# Side-chain replacements in a minibinder against ribonuclease HII

The target was ribonuclease HII from Dinoroseobacter shibae: MSRPHFQFETDLAARGYLRIAGVDEVGRGPLAGPVMAAAVVLDPGAIPEGLNDSKQVTAKRREALAAQLAQVAQVGVGVAEVAEIDRLNIRRAAHLAMLRALDALPAPPDMALIDGRDRPDDLPCAAHAIIKGDTKSLSIAAASIVAKVARDRVMTALAAEFPGYGWETNAGYPTQAHRAALLDIGVSPHHRRSFRPVHNILYQEK

The starting design was a 64-residue minibinder: MEYVYRFADGAEIEFSDDAQIVDFTLEGPDGEPVPIALVRYRDLDDDEWKMEMRRRDPDGLRRR

A model of the two together, with the target as the first chain:
Amino acid sequence: MSRPHFQFETDLAARGYLRIAGVDEVGRGPLAGPVMAAAVVLDPGAIPEGLNDSKQVTAKRREALAAQLAQVAQVGVGVAEVAEIDRLNIRRAAHLAMLRALDALPAPPDMALIDGRDRPDDLPCAAHAIIKGDTKSLSIAAASIVAKVARDRVMTALAAEFPGYGWETNAGYPTQAHRAALLDIGVSPHHRRSFRPVHNILYQEK
Amino acid sequence: MEYVYRFADGAEIEFSDDAQIVDFTLEGPDGEPVPIALVRYRDLDDDEWKMEMRRRDPDGLRRR
């Protein structure tokens, strides 16, 4: 039984770090839409109950947690657009979104706890990458929740502009319905042209 | 055309008409509505894409 805890943050505060942000990205896998990240600084006296990584809570619980975090935590959100994903690559674009999320915090952090195996290069502060950090750090779990809620809402708005791909439910991920819509409707401006399934449609004859 | 968006906490951002504004309401743990504005925009000062997600002020958007 693995639940995120606040031990990383407590240990870092004991070493003199004052503003510790959890960071997580969402949207590396979709065929469409931006990759996004969130940075969250929690108040130890007001941590919402039931934080976990975004995929282990229901959508209703994710929204309730995000609503609490918007009131009791400091939050920054970052985006890397489709054109940036295509120009850079998805790994670098995700790192760019993380940097932008940190920059969007109301005040700069002095430590970042980052989900994953590696950290962005040019970070504005000290950082630790934590493998599966959203299952270990409450700050990273909070960031995973915020990022997921934010990206889902971006994709819902894009679905209204470009209907038929199912983005309102699949968030741009390569579901059977999304792949079928790509073949039927074609590639939209929000599809990641560098991703293999999209690239193949653009440059292969039928 | 340029716009200013002021959030409920007083923070302001400026952008042109290529921004995407996504207004939505989250349901808090006691059922209370928490209105949110999520704005994807190109910063007029440094031309970088940025995003703000903060509590919405219903009268926050205005033209410069």
């Amino acid at each position: 039984m693995s639940r995120p805890h606040f031990q990383f943050e407590t240990d870092l505060a004991a070493r003199g770090y004052l503003r510790i942000a959890g960071v997580d990205e969402v949207g590396r896998g979709p065929l469409a839409g931006p990759v996004m990240a969130a940075a969250v600084v929690l108040d130890p006296g007001a941590i919402p109950e039931g934080l976990n990584d975004s995929k282990q809570v229901t959508a209703k619980r994710r929204e309730a947690l995000a609503a609490q975090l918007a009131q009791v935590a400091q939050v920054g959100v970052g985006v890397a657009e489709v054109a940036e994903i295509d120009r850079l690559n998805i790994r670098r674009a995700a790192h760019l979104a993380m940097l932008r999320a940190l920059d969007a915090l109301p005040a700069p952090p002095d430590m970042a706890l980052i989900d994953g195996r590696d950290r962005p290069d040019d970070l504005p502060c000290a950082a630790h990458a934590i493998i599966k950090g959203d299952t270990k750090s409450l700050s990273i779990a909070a960031a995973s929740i915020v990022a997921k809620v934010a990206r889902d809402r971006v994709m819902t708005a894009l679905a209204a502009e470009f209907p038929g791909y199912g983005w309102e439910t699949n968030a741009g991920y390569p579901t059977q319905a999304h792949r079928a819509a790509l073949l039927d409707i074609g590639v939209s401006p929000h599809h990641r042209r560098s991703f293999r399934p999209v690239h193949n449609i653009l440059y292969q004859e039928k | 055309m340029e716009y200013v968006y002021r959030f409920a906490d007083g923070a302001e951002i400026e952008f042109s008409d290529d921004a995407q504004i996504v207004d939505f309401t989250l349901e808090g743990p006691d059922g209370e509505p928490v209105p949110i504005a999520l704005v994807r925009y190109r910063d007029l000062d440094d031309d970088e894409w940025k995003m703000e997600m903060r509590r919405r002020d219903p009268d926050g958007l205005r033209r410069r």

All structures and binding changes described here were predicted by computation, and none was observed experimentally.

## Strands 3 and 5 against the target's helices and sheet

The first step, V22Q+M51L, weakened predicted binding, so the starting design remained the template, the best design so far. Binder Val22, on strand 3, had rested against the target's helical Arg153 and Ala157, and binder Met51, on strand 5, against Met36, Val77 and Val79 in the target's strands. The variant could not be placed reliably. A polar glutamine or a shorter, branched leucine may have fitted these surfaces poorly.

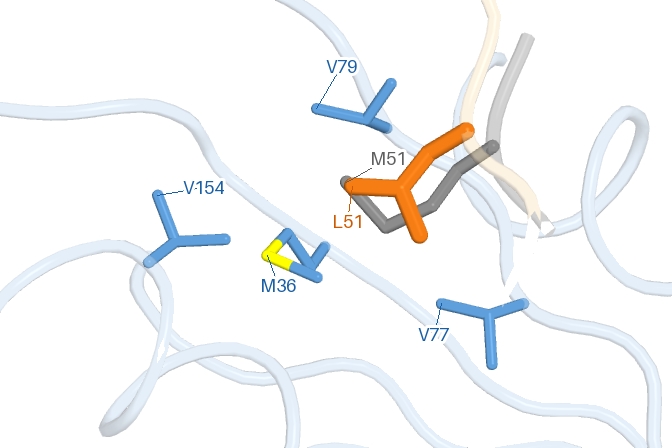
M51L is shown near target Met36, Val77, Val79 and Val154, with the old side chain gray, the new one orange and target residues blue. These views use one predicted model apiece and draw its polar contacts as dashes; a bond that most other predictions lack is treated as absent in the text.

With V22L+D23E+E48R, the modelled interface improved greatly, and this variant became the template. Binder Leu22 kept the contacts with target Arg153 and Ala157 and also reached Val154, while position 23 had no stable partner before or after. Binder Glu48 had paired with target Arg100 but lain near the like-charged Glu84; Arg48 made no lasting contact in this model. Elsewhere, the backbone of binder Thr25 gained a hydrogen bond to target Arg153, although binder Leu38 and Trp49 lost packing. Fuller packing at 22 and relief of repulsion at 48 were both possible explanations.

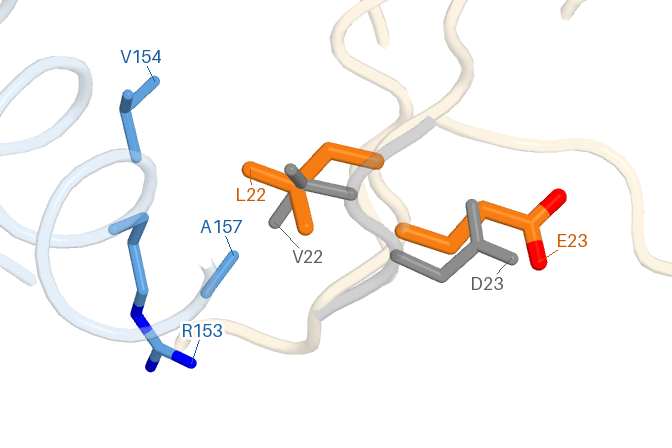
V22L+D23E is shown with target Arg153, Val154 and Ala157.

R40W+M53F+R54F was predicted to be strongly deleterious and was dropped. Binder Arg40 had formed a salt bridge with target Glu81, Met53 had lain against target Val77 and Ala150, and Arg54 had grazed target Pro106. The aromatic rings removed charge and added bulk, but without a dependable complex, the cause remained open.

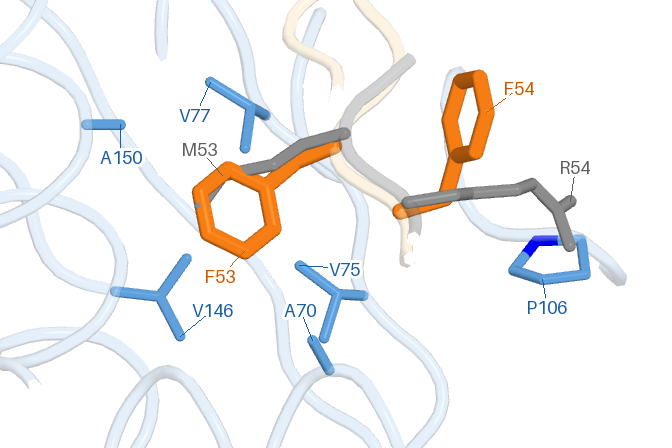
M53F+R54F is shown among target residues including Val77, Pro106 and Ala150.

After F24Y, predicted binding was far weaker, and the template was retained. Binder Phe24 had leaned on target Arg153, whereas the tyrosine variant had no well-defined placement. Tyrosine adds only a hydroxyl, so the site may have lacked either room or a hydrogen-bond partner for it.

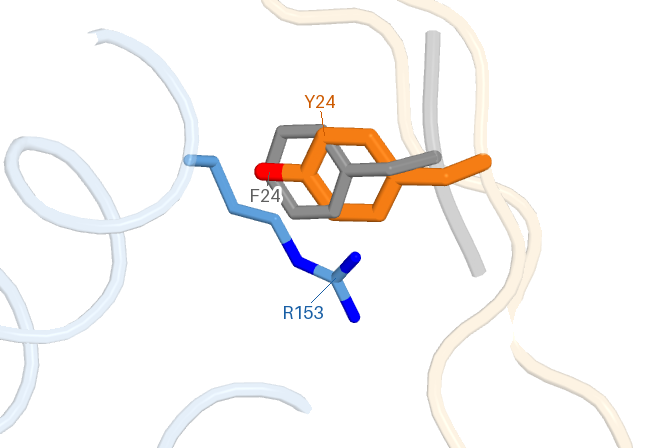
F24Y is shown beside target Arg153.

## Strand 4 and its neighbours

R40N was predicted to be neutral and was not carried forward. On binder strand 4, Asn40 made a hydrogen bond to the target's loop residue Glu81 in place of arginine's salt bridge and packing. An uncharged polar partner therefore seemed sufficient, though new contacts from binder Glu27 and Pro29 to target Ala64 may have compensated.

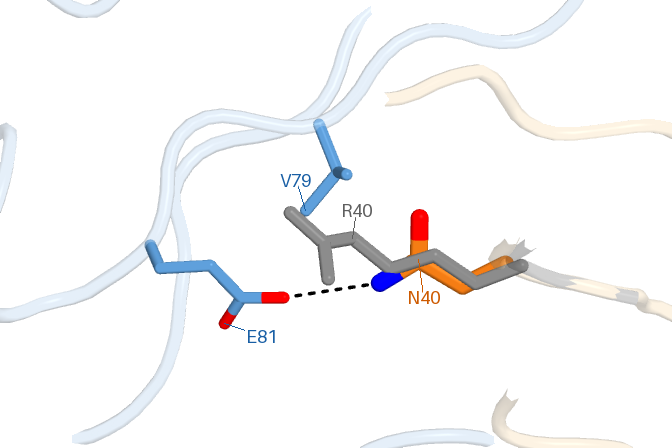
R40N is shown with target Val79 and Glu81.

The next step, E27P+M51L, was expected to hurt badly and was set aside. Binder Glu27 had only skimmed the target helix around Glu63 and Ala64, while Met51 had covered target Val77 and Val79. No trustworthy bound arrangement emerged. M51L had now appeared in two unfavorable variants, though never alone.

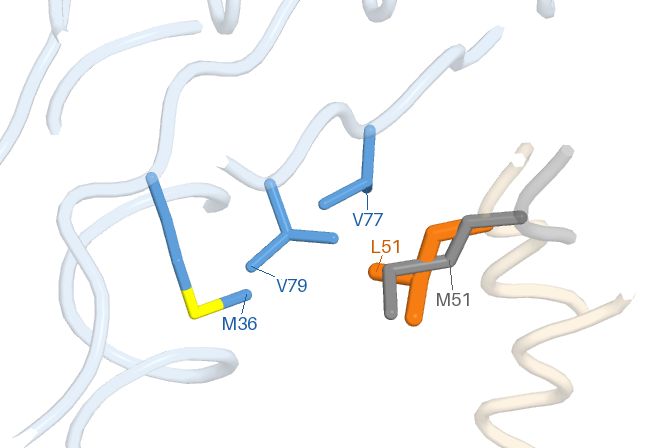
M51L is shown facing target Met36, Val77 and Val79.

V34H+M53Y left predicted binding about the same, and the template stood. Binder His34 preserved valine's contact with target Ala67 and added a hydrogen bond to its backbone. Tyr53 kept methionine's partners, target Val77 and Ala150, and extended to Val75 and Val146, while binder Leu22 lost target Ala157. An aromatic ring could evidently fit at 53, but the added contacts brought no net gain.

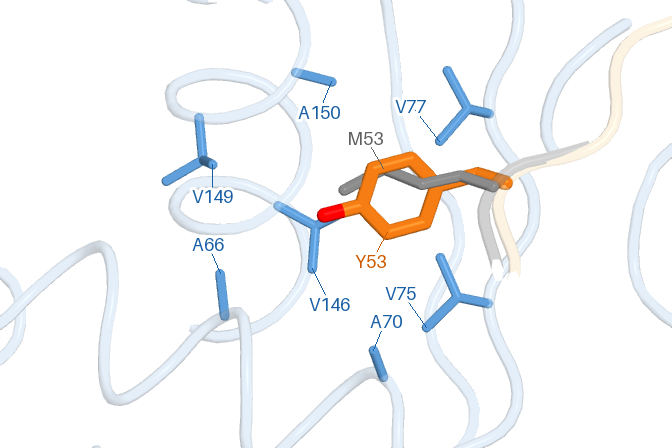
M53Y is shown among target residues including Val75, Val77, Val146 and Ala150.

## The edge near target residues 103 to 106

E52V was predicted to be beneficial and entered the template. Both glutamate and valine at this strand 5 position only brushed target Ala104, so direct contacts did not explain the result. Valine favors β-strands and may have adjusted how the sheet sat. Binder Glu27 gained backbone hydrogen bonds with target Glu63 and Ala64, and Pro29 met target Ala64, while Met53 and Arg55 drew away from target Val77 and Gln71, respectively.

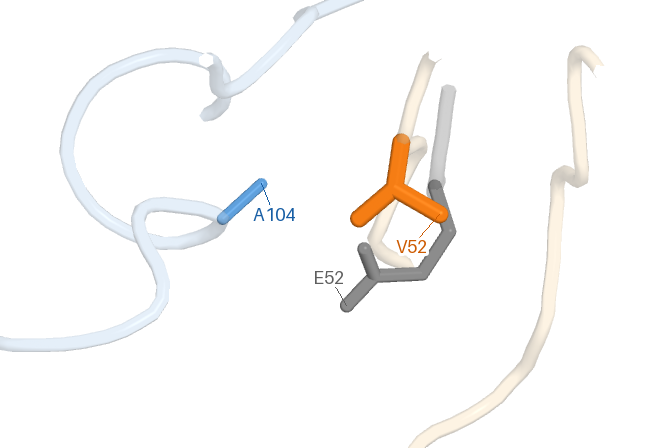
E52V is shown next to target Ala104.

With A11F, the modelled interface neither improved nor deteriorated, so alanine stayed. Binder Ala11, on strand 2, had had no regular partner, whereas Phe11 reached target Pro106. That gain may have been offset as binder Leu38 and Met53 lost target Ala150, and Lys50 lost target Ala104.

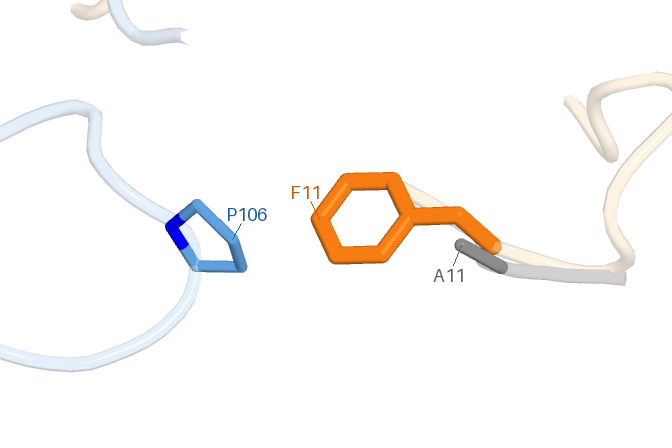
A11F is shown with target Pro106.

R48E, a return to the starting residue, was predicted to be neutral and was not adopted. In this template, binder Arg48 formed a salt bridge with target Asp103, while Glu48 found no consistent partner. The bridge thus appeared dispensable, hinting that the earlier gain from V22L+D23E+E48R owed more to its strand 3 replacements.

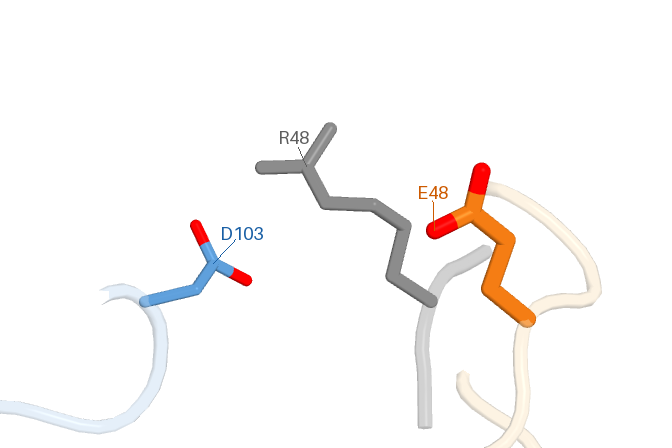
R48E is shown near target Asp103.

## Along the target's helices

R55Q made little difference to predicted binding, and the template kept arginine. Binder Arg55 had lain at the fringe of target Ala70 and Gln71, whereas Gln55 settled against Gln71 and hydrogen-bonded to it. The loss of the backbone hydrogen bond from binder Glu27 to target Glu63 may have cancelled any benefit.

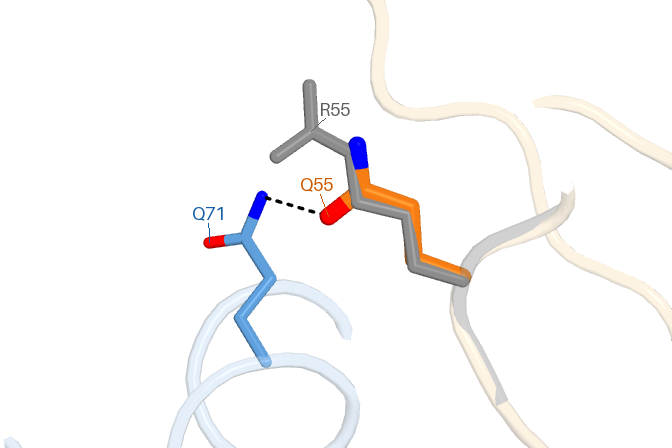
R55Q is shown beside target Gln71.

E27P alone was expected neither to help nor to hurt, and was not kept. Binder Pro27 gave up glutamate's salt bridge to target Lys60 and its backbone hydrogen bonds with target Glu63 and Ala64, nestling against the latter two instead. This tolerance pointed toward M51L as the liability in E27P+M51L, although the template had since changed.

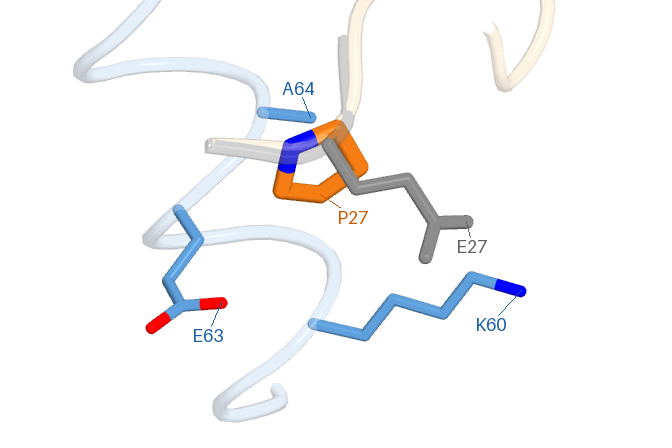
E27P is shown with target Lys60, Glu63 and Ala64.

The T25E variant was predicted to bind about as well as the template, which stayed in place. Both binder Thr25 and Glu25 hydrogen-bonded to target Arg153 through the backbone, which probably explained why the side chain mattered little.

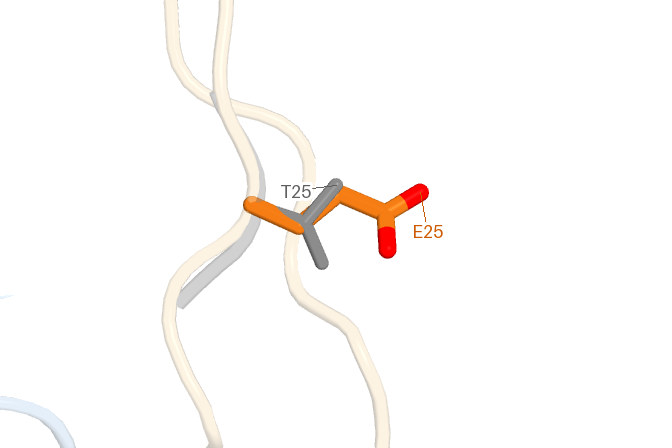
T25E is shown with no target residue close enough to draw.

K50Y made the modelled interface deteriorate and was discarded. Binder Lys50 had lain along target Ala104, but Tyr50 contacted target Asp103 instead. Although binder Met51 and Arg55 gained packing, Glu27 lost its backbone hydrogen bonds and Pro29 lost target Ala64. The rigid ring may have shifted the binder in a way that flexible lysine did not.

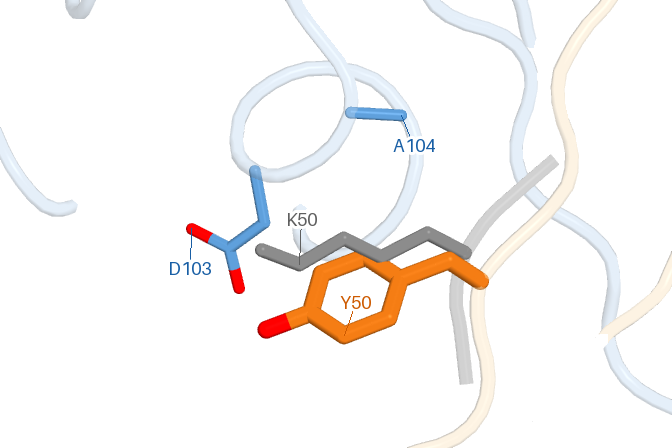
K50Y is shown near target Asp103 and Ala104.

The L22V+L26H+R54K variant was predicted to bind far worse, leaving the template unchanged. Binder Leu26 had spanned two target helices, touching Glu63, Ala66, Ala67 and Val149. Leu22 had covered target Arg153, Val154 and Ala157, while Arg54 had made only glancing contact. The variant's position was too uncertain to interpret, but a polar histidine at 26 and a shorter side chain at 22 were both plausible causes.

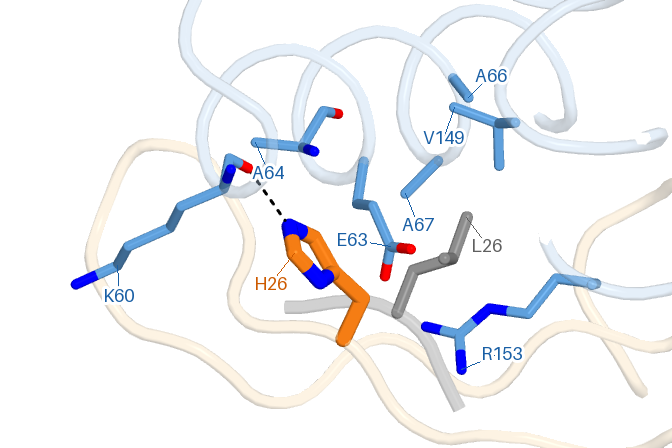
L26H is shown among target residues including Glu63, Ala66, Ala67 and Val149.

## Strands 1 and 2 at the periphery

With E2T+S16D, predicted binding was slightly stronger, and both replacements were carried forward. Neither binder position engaged the target steadily before or after, so contacts offered no explanation for the small gain.

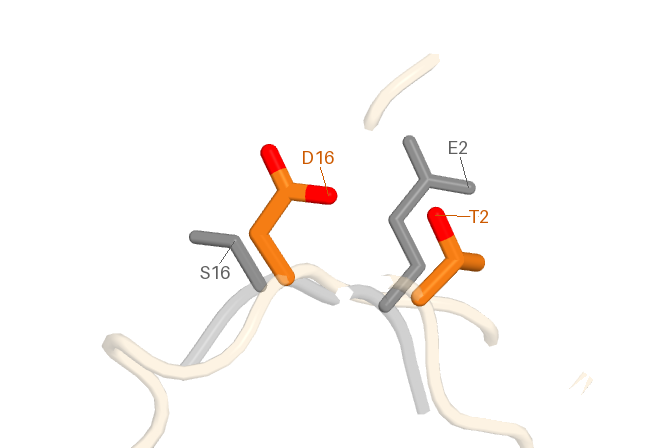
E2T+S16D is shown with no target residue near enough to draw.

## The interface as a whole

The best design carried E2T+S16D+V22L+D23E+E48R+E52V. Its interface was modelled with confidence, and it was predicted to bind far better than the start.

Its sequence was: MTYVYRFADGAEIEFDDDAQILEFTLEGPDGEPVPIALVRYRDLDDDRWKMVMRRRDPDGLRRR

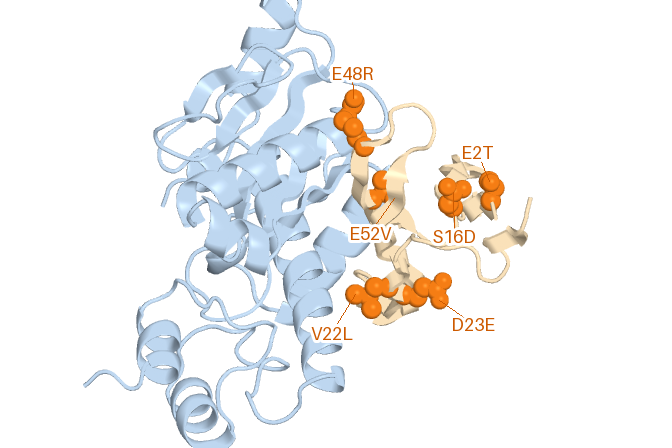
The whole final complex is shown with the target pale blue, the binder pale orange and side chains that differ from the start as orange spheres.

The predictions favored a binder sheet that laid hydrophobic side chains across the target's helices and strands. On strand 3, these were Leu22 and Phe24 near target Arg153, and Leu26 between target Ala66 and Val149. Binder Met51 covered target Val77 and Val79 and hydrogen-bonded to Val77 backbone to backbone, while Leu38 and Met53 met target Ala150. Valine was preferred to glutamate at binder position 52. The polar contacts were more forgiving, as binder positions 25, 27, 40, 48 and 55 each accepted another side chain with little predicted change.

The clearest replacements to avoid, according to the predictions, were tyrosines at binder positions 24 and 50. Glutamine at 22, histidine at 26, leucine at 51 and the aromatic set at 40, 53 and 54 also warranted caution, although each was tested only in combination.